A binder for this anti-sigma factor antagonist has to solve a problem of mixed chemistry. The site is largely helical, with leucine, isoleucine and valine side chains lying among small polar residues and positively charged arginine and lysine. Covering the nonpolar groups releases water favorably, but burying a charge without a partner is costly.

Target sequence: MSGAEATEFSVETIGSAHGAPVLAVHGQADLHTAPELRAAITNAIDGGAKGMVVDLSEATFIDSMTLGVLLGAVKRLRPTGGKVGIVCVDPHIRRIFEITLLDRVFSIHTDRAGALAVADGSA

Starting design, a three-helix minibinder of 77 residues: SLEELIRRLARAKKKLYNLIMRDDADDDELGEAIQEVLDLANEIEDFIEDEDEDDREKNIDYVIEKVSKYIDELENQ

Computed backbone of the complex, before any changes:
């Protein structure tokens, strides 16, 4: 849909022909949009994903409820040793992971290549 | 006091880690536990902000180290 208003929240699932899917998050991710992110994660796991990347490079905001959804993905992948890689370039968002020590739970990267290397390694 | 805030932050982190390990914790509970950690971190940051900038970075590093140590002690039990 071209020519529309500026892009608000969206999640794009980017191909996983030979590797882990990338869920690219755009716009403001908060309590109102969390169900859509959860659905994208669930679809990827039901489709057989054993690891995944969540790319926050185009996200303008995340809140604690969005982080709760991402932890849900970690919990879902834990029995098979799967990993969730995060792409995060915004220092303010990265600080949230550091303060909460959630960087022990997620693998935090500045680009997709690094995040995919971890997610594709699957253990 | 800063030490009391640090202890509360460590407890909030322990609660969050316990919820992460439970099968029955839902996303809302996880989000609320995360919010408590962020609120306490913000209170600690306000407490530290009256100091010189060099001391402020050292105190932030001290807080992170102390919280990690408490969490490590809980995990080793």
């Amino acid at each position: 849909m071209s020519g529309a208003e500026a892009t608000e929240f969206s999640v794009e699932t980017i191909g996983s022909a030979h590797g882990a899917p990338v869920l690219a998050v755009h716009g403001q991710a908060d309590l109102h949009t969390a169900p859509e992110l959860r659905a994208a994660i669930t679809n990827a796991i039901d489709g057989g994903a054993k690891g995944m990347v969540v790319d926050l490079s185009e996200a303008t905001f995340i809140d604690s409820m969005t982080l709760g959804v991402l932890l849900g993905a970690v919990k879902r992948l834990r029995p098979t040793g799967g990993k969730v890689g995060i792409v995060c370039v915004d220092p303010h968002i990265r600080r949230i992971f550091e303060i909460t020590l959630l960087d022990r739970v997620f693998s935090i990267h500045t680009d997709r290549a690094g995040a995919l290397a971890v997610a594709d390694g699957s253990a | 006091s800063l030490e009391e805030l640090i202890r509360r932050l460590a407890r909030a982190k322990k609660k969050l880690y316990n919820l992460i390990m439970r099968d029955d914790a839902d996303d809302d509970e996880l989000g609320e536990a995360i919010q408590e950690v962020l609120d306490l971190a913000n209170e600690i940051e306000d407490f530290i902000e009256d100091e010189d900038e060099d001391d402020r970075e050292k105190n932030i590093d001290y807080v992170i180290e102390k919280v990690s140590k408490y969490i490590d002690e809980l995990e080793n039990q």

All structures and outcomes here are computed predictions, untested by experiment. Each design applies three script-chosen edits to the running best, so no edit is assessed alone. Edited residues always belong to the binder, and target residues are identified as such.

## Design 1

Gly31Trp + Glu32Tyr + Gln35Leu alters helix 2. The Gly31 backbone and Gln35 both hydrogen bond to target Ser64, while Glu32 grazes target Met65. The variant is predicted to bind far worse than the start, which remains the running best. It cannot be placed reliably on the target, but crowding by tryptophan and loss of the glutamine's hydrogen bond are plausible causes.

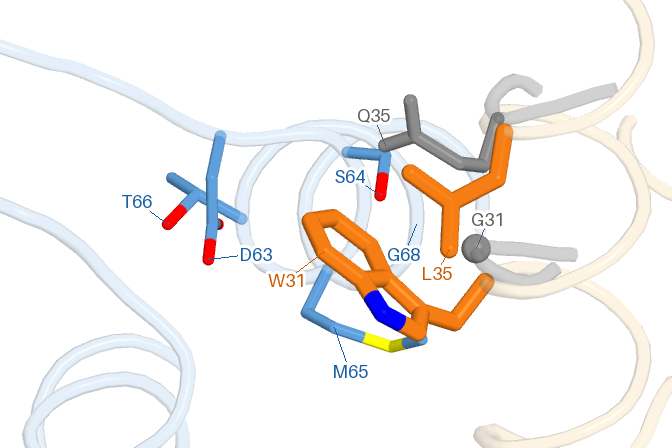
Gly31Trp and Gln35Leu, overlaid on the earlier pose near target Ser64 and Met65, with old side chains gray, new ones orange and target residues blue. Only one of the repeated predictions is pictured each time, with dashes for its possible hydrogen bonds; some don't hold up in repeat predictions, and the text doesn't count them.

## Design 2

Met21Arg + Leu30Val + Val67Ile changes every helix. Met21 rests against target Arg78 and Leu30 against target Leu71, while Val67 just reaches target Leu101. Predicted binding is worse, and the edits are dropped. With no dependable pose, one can only suggest that arginine repels target Arg78 or that valine is too short at position 30.

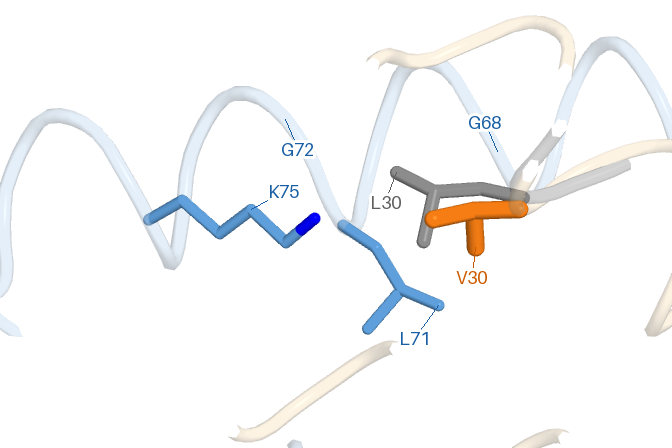
Leu30Val beside target Leu71 and Lys75.

## Design 3

In Asp28Glu + Phe47Tyr + Ile64Leu, the original Asp28 brushes target Met65, Ile64 brushes target Leu101, and Phe47 has no lasting contact. This design is predicted to bind better and becomes the running best. Leu64 now lies against target Ile99, with contacts at the other two positions unchanged, so leucine's shape may suit this nonpolar patch.

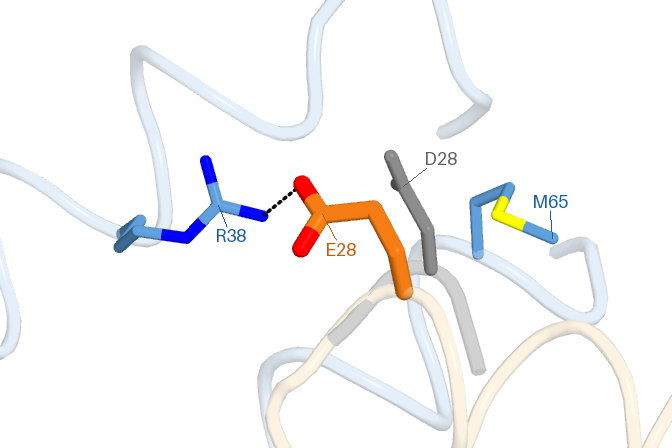
Asp28Glu with target Arg38 and Met65.

## Design 4

Lys13Val + Met21Asp + Ile34Val shortens three side chains. Lys13 meets target Leu101 and hydrogen bonds to the target's Ile99 backbone, Met21 skims target Lys75 and Arg78, and Ile34 covers target Ser64, Leu67, Leu71 and Leu102. Binding is predicted to be better, and the edits are kept.

Val13 retains target Leu101, Val34 retains target Ser64 and Leu67, and Asp21 stays peripheral. Binder Leu16, Ala41 and Leu64 gain contacts with target Leu102, Ile99 and Leu101, respectively, suggesting that smaller side chains let the helices settle closer.

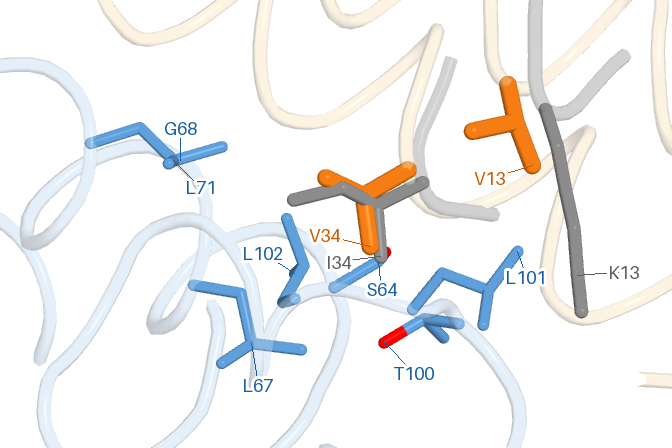
Ile34Val and Lys13Val among target Ser64, Leu67, Leu101 and Leu102.

## Design 5

Arg22His + Gly31Glu + Glu32Asn replaces an arginine whose backbone bonds to target Lys75, and two residues lightly touching target Met65, with Gly31 also near target Ser64 and Gly68. The result is predicted to bind worse and is set aside. Glu31 gains a hydrogen bond to target Ser64, but His22 and Asn32 hold no contacts, and binder Asp27 leaves target Gly68. A side chain at 31 may prop the helix away.

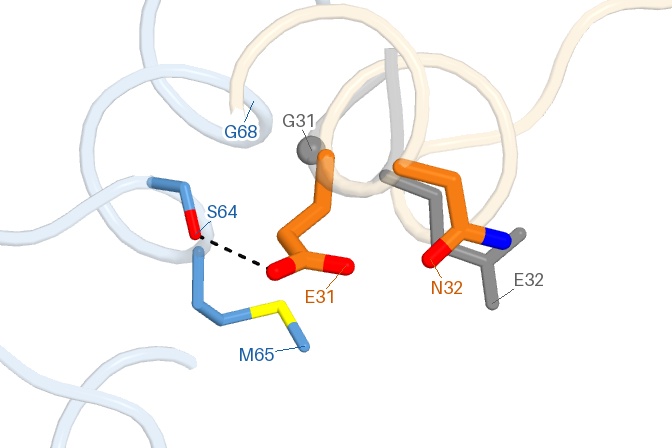
Gly31Glu and Glu32Asn facing target Ser64, Met65 and Gly68.

## Design 6

Leu16Phe + Leu38Tyr + Ile71Met introduces two rings. Leu16 contacts target Leu102, Leu38 spans target Ser64, Ile99 and Thr100, and Ile71 grazes target Leu101. Far worse binding is predicted, so the running best stands.

Tyr38 shifts to target Asp63, Leu67 and Ile96 and bonds to the target's Ile62 backbone. Phe16 adds target Leu71, and Met71 engages target Leu101 as binder Leu64 loses it. These gains do not explain the decline, though the rings may strain the fit.

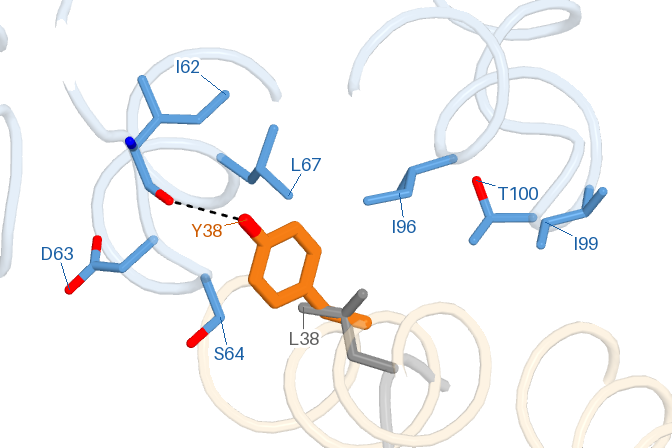
Leu38Tyr amid target Ile62, Asp63, Ile96 and Ile99.

## Design 7

Before Ala41Val + Glu45Arg + Asp61Asn, Ala41 sits on target Ile99, Glu45 forms a salt bridge with target Arg95, and Asp61 has no stable partner. The variant is predicted to bind better and is carried forward. Val41 stays on target Ile99, while target Arg95 loses that bridge and its contact with binder Ile60 but hydrogen bonds to Asn61. Fuller nonpolar coverage and the new bond may outweigh the losses.

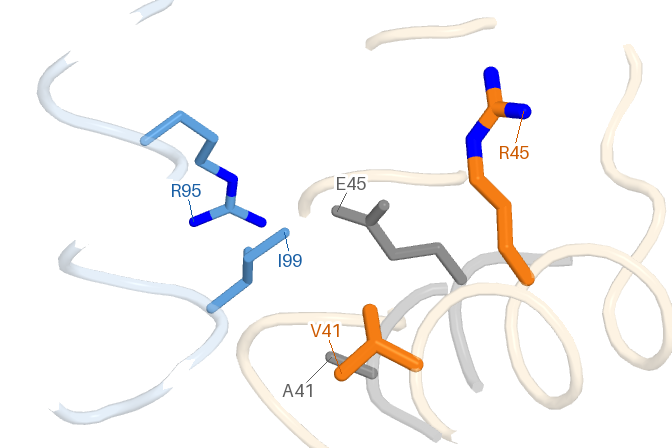
Ala41Val and Glu45Arg near target Arg95 and Ile99.

## Design 8

Leu19Met + Val37Ile + Asn59Thr largely preserves polarity. Leu19 bonds through its backbone to target Lys75, Val37 meets target Thr100, and Asn59 lacks a regular contact. Predicted binding is about the same, and the edits are not retained. Both interactions persist, and new ones, including a salt bridge from binder Asp21 to target Arg78, bring no evident net benefit.

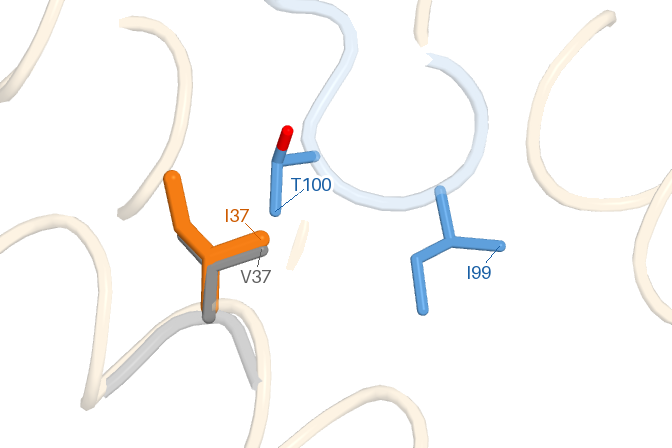
Val37Ile next to target Ile99 and Thr100.

## Design 9

Leu16Thr + Leu30Met + Glu57Lys edits three interface residues: Leu16 touches target Leu102, Leu30 touches target Leu71 and Lys75, and Glu57 pairs with target Arg95. The design is predicted to bind about as well, leaving the running best in place. Thr16 makes only faint contact, Met30 keeps target Leu71, and Lys57 loses the pairing. A new salt bridge between binder Asp21 and target Arg78 may partly compensate.

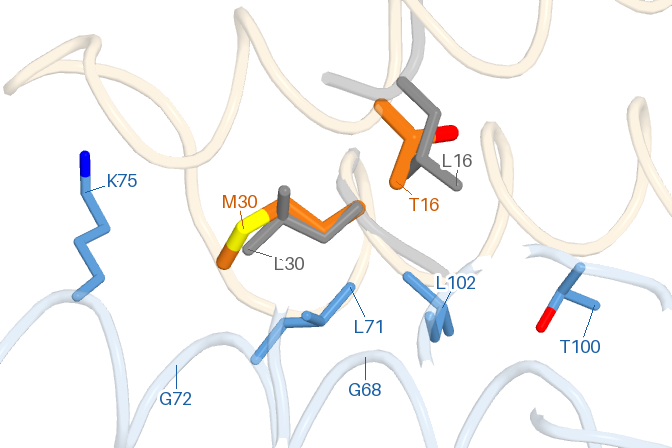
Leu30Met and Leu16Thr with target Leu71, Lys75 and Leu102.

## Design 10

Of the residues replaced in Tyr17Val + Asp52Gly + Glu75Leu, only Tyr17 engages the target, bonding to its Leu101 backbone and leaning on its Val105. This variant is predicted to bind far worse and is discarded. Val17 makes neither contact, Leu75 merely grazes target Arg104, and binder Val13, Leu16 and Val37 lose their packing. The tyrosine probably anchors this region, although a more flexible loop at Gly52 could contribute.

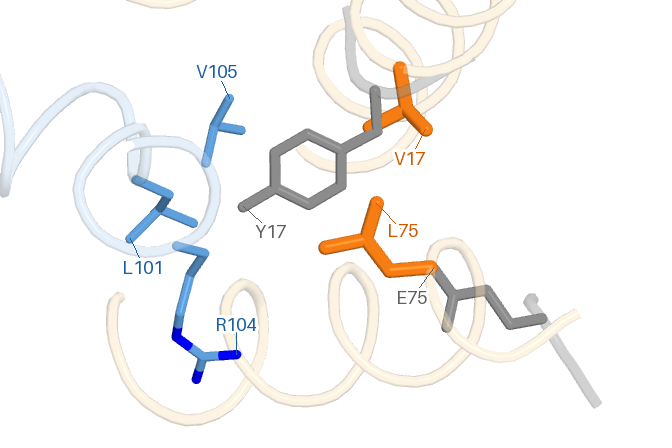
Tyr17Val and Glu75Leu around target Leu101, Arg104 and Val105.

## Design 11

Val13Met + Tyr17Glu + Val67Met surrounds target Leu101, which both valines touch and whose backbone bonds to Tyr17. The prediction is for worse binding, and nothing is kept. Met13 holds its contact, but Glu17 and Met67 disengage, and binder Leu16, Asn61 and Leu64 each lose an interaction. Glutamate, like valine, seems a poor substitute for the tyrosine's ring and hydroxyl.

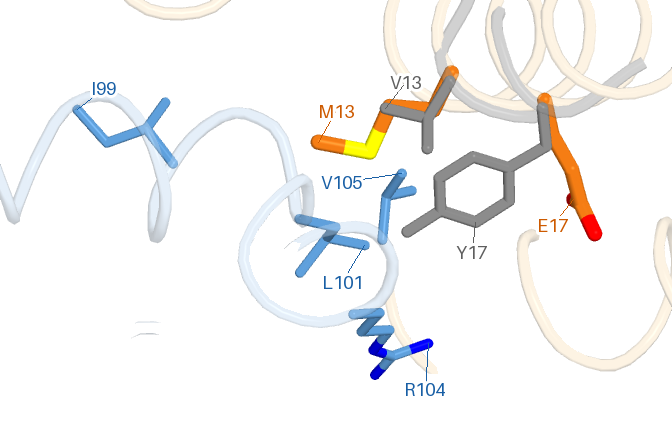
Val13Met and Tyr17Glu beside target Leu101 and Val105.

## Design 12

Val13Ile + Leu30Asp + Leu64Gln makes two leucines polar. Leu30 lies against target Leu71 and Lys75, Leu64 against target Ile99 and Leu101, and Val13 against that same Leu101. Binding is predicted to be far worse, and the edits are rejected. Ile13 keeps its partner, and Asp30 gains a salt bridge to target Lys75. However, Asp30 still abuts target Leu71 and Gln64 target Ile99, so the cost of removing water from these polar groups probably dominates.

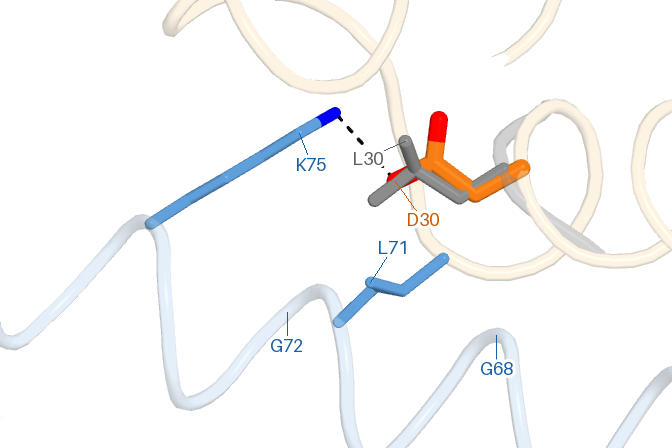
Leu30Asp facing target Leu71 and Lys75.

## Design 13

In Leu19Asp + Val34Tyr + Asp72Tyr, the outgoing Leu19 has a backbone bond to target Lys75, Val34 meets target Ser64 and Leu67, and Asp72 skims target Arg104. The design is predicted to bind worse and goes no further. Tyr34 additionally reaches target Thr100 and Leu102, but binder Leu16 loses the latter, Asp19 lacks the backbone bond, and Tyr72 has no partner. The ring may displace its neighbors.

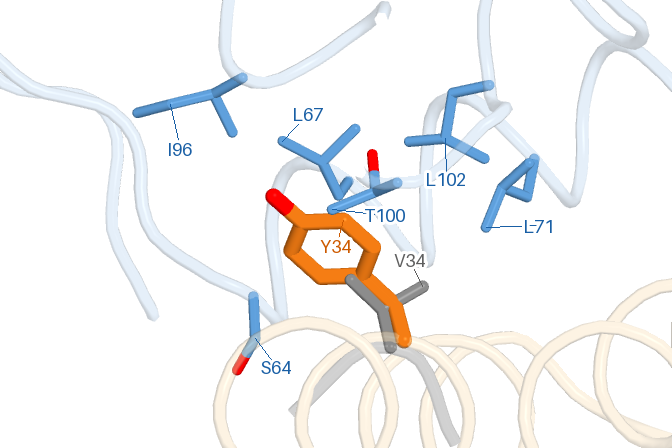
Val34Tyr among target Ser64, Leu67, Thr100 and Leu102.

## Design 14

Leu19Met + Tyr62Lys + Ile71Val replaces Leu19, with its backbone bond to target Lys75, and two residues without lasting contacts. Better binding is predicted, making this the running best. Met19 keeps the bond, Lys62 stays unengaged, Val71 brushes target Arg104, and binder Asp21 pairs with target Arg78. Both Leu19Met and that salt bridge appear in design 8 without a gain, so the contacts leave the improvement unexplained.

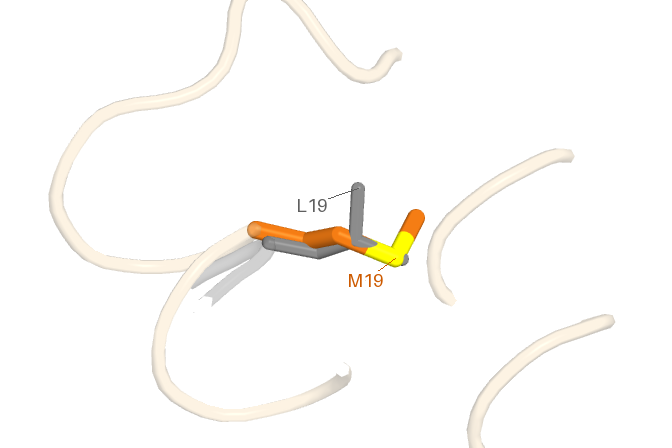
Leu19Met, with no target residue near enough to be drawn.

## Design 15

Before Asp39Asn + Val67Ala + Ser68Asp, Ser68 hydrogen bonds to target Arg104, Val67 scarcely reaches target Leu101, and Asp39 has no consistent contact. Predicted binding is essentially unchanged, and the running best stays. Asp68 forms a salt bridge with target Arg104, while Asn39 and Ala67 lack partners. Competition from water may make the bridge worth little more than the bond it replaces.

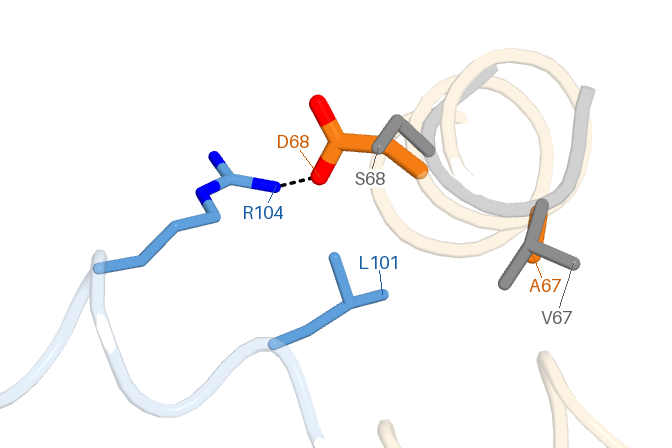
Ser68Asp and Val67Ala near target Leu101 and Arg104.

## Design 16

Val34Trp + Arg45Gln + Leu64Ile changes Val34, on target Ser64 and Leu67; Arg45, near the like-charged target Arg95; and Leu64, on target Ile99. The variant is predicted to bind worse and is not adopted. Trp34 adds target Ile96 and Leu102, Gln45 removes the charge, and Ile64 keeps its partner, but binder Leu16 and Ile20 lose contacts. As with tyrosine, bulk at 34 may lift helix 1 away.

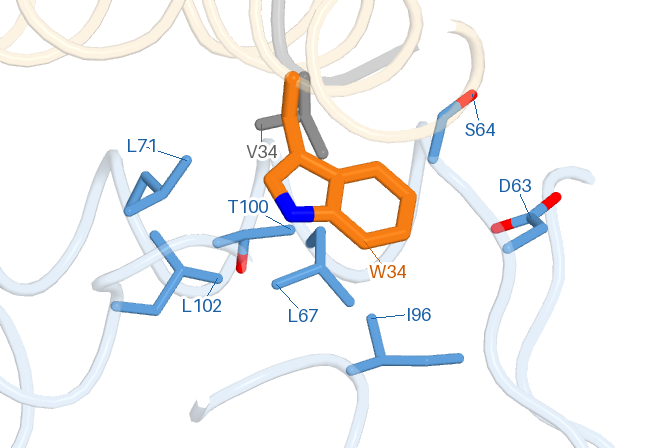
Val34Trp amid target Ser64, Leu67, Ile96 and Leu102.

## The resulting interface

Design 14 is the overall best and is predicted to bind far better than the start. It carries the edits of designs 3, 4, 7 and 14.

Final sequence: SLEELIRRLARAVKKLYNMIDRDDADDEELGEAVQEVLDLVNEIRDYIEDEDEDDREKNINKVLEKVSKYVDELENQ

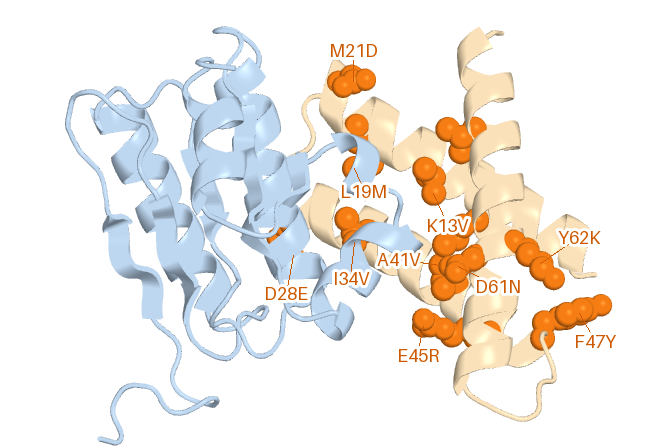
The final complex, with the target pale blue, the binder pale orange and side chains that differ from the start as orange spheres.

In this confidently modelled interface, the predictions favor an aliphatic core of moderate size. Binder Val13 and Leu16 cover target Leu101 and Leu102, binder Ile20 and Leu30 meet target Leu71, and binder Val37, Leu38, Val41 and Leu64 enclose target Ile99 and Thr100. They also favor a compact valine at binder position 34, glycine at 31, and tyrosine at 17, which combines packing with a bond to the target backbone.

At the rim, binder Asp27, Asp21, Glu57 and Asp72 pair with target Arg38, Arg78, Arg95 and Arg104, respectively, although individual salt bridges appear to matter less than fit. With the caveat that every edit comes in a group, the predictions disfavor aromatic rings at binder positions 34 and 38, large side chains at 31, polar groups at 30 and 64, and removal of the tyrosine at 17.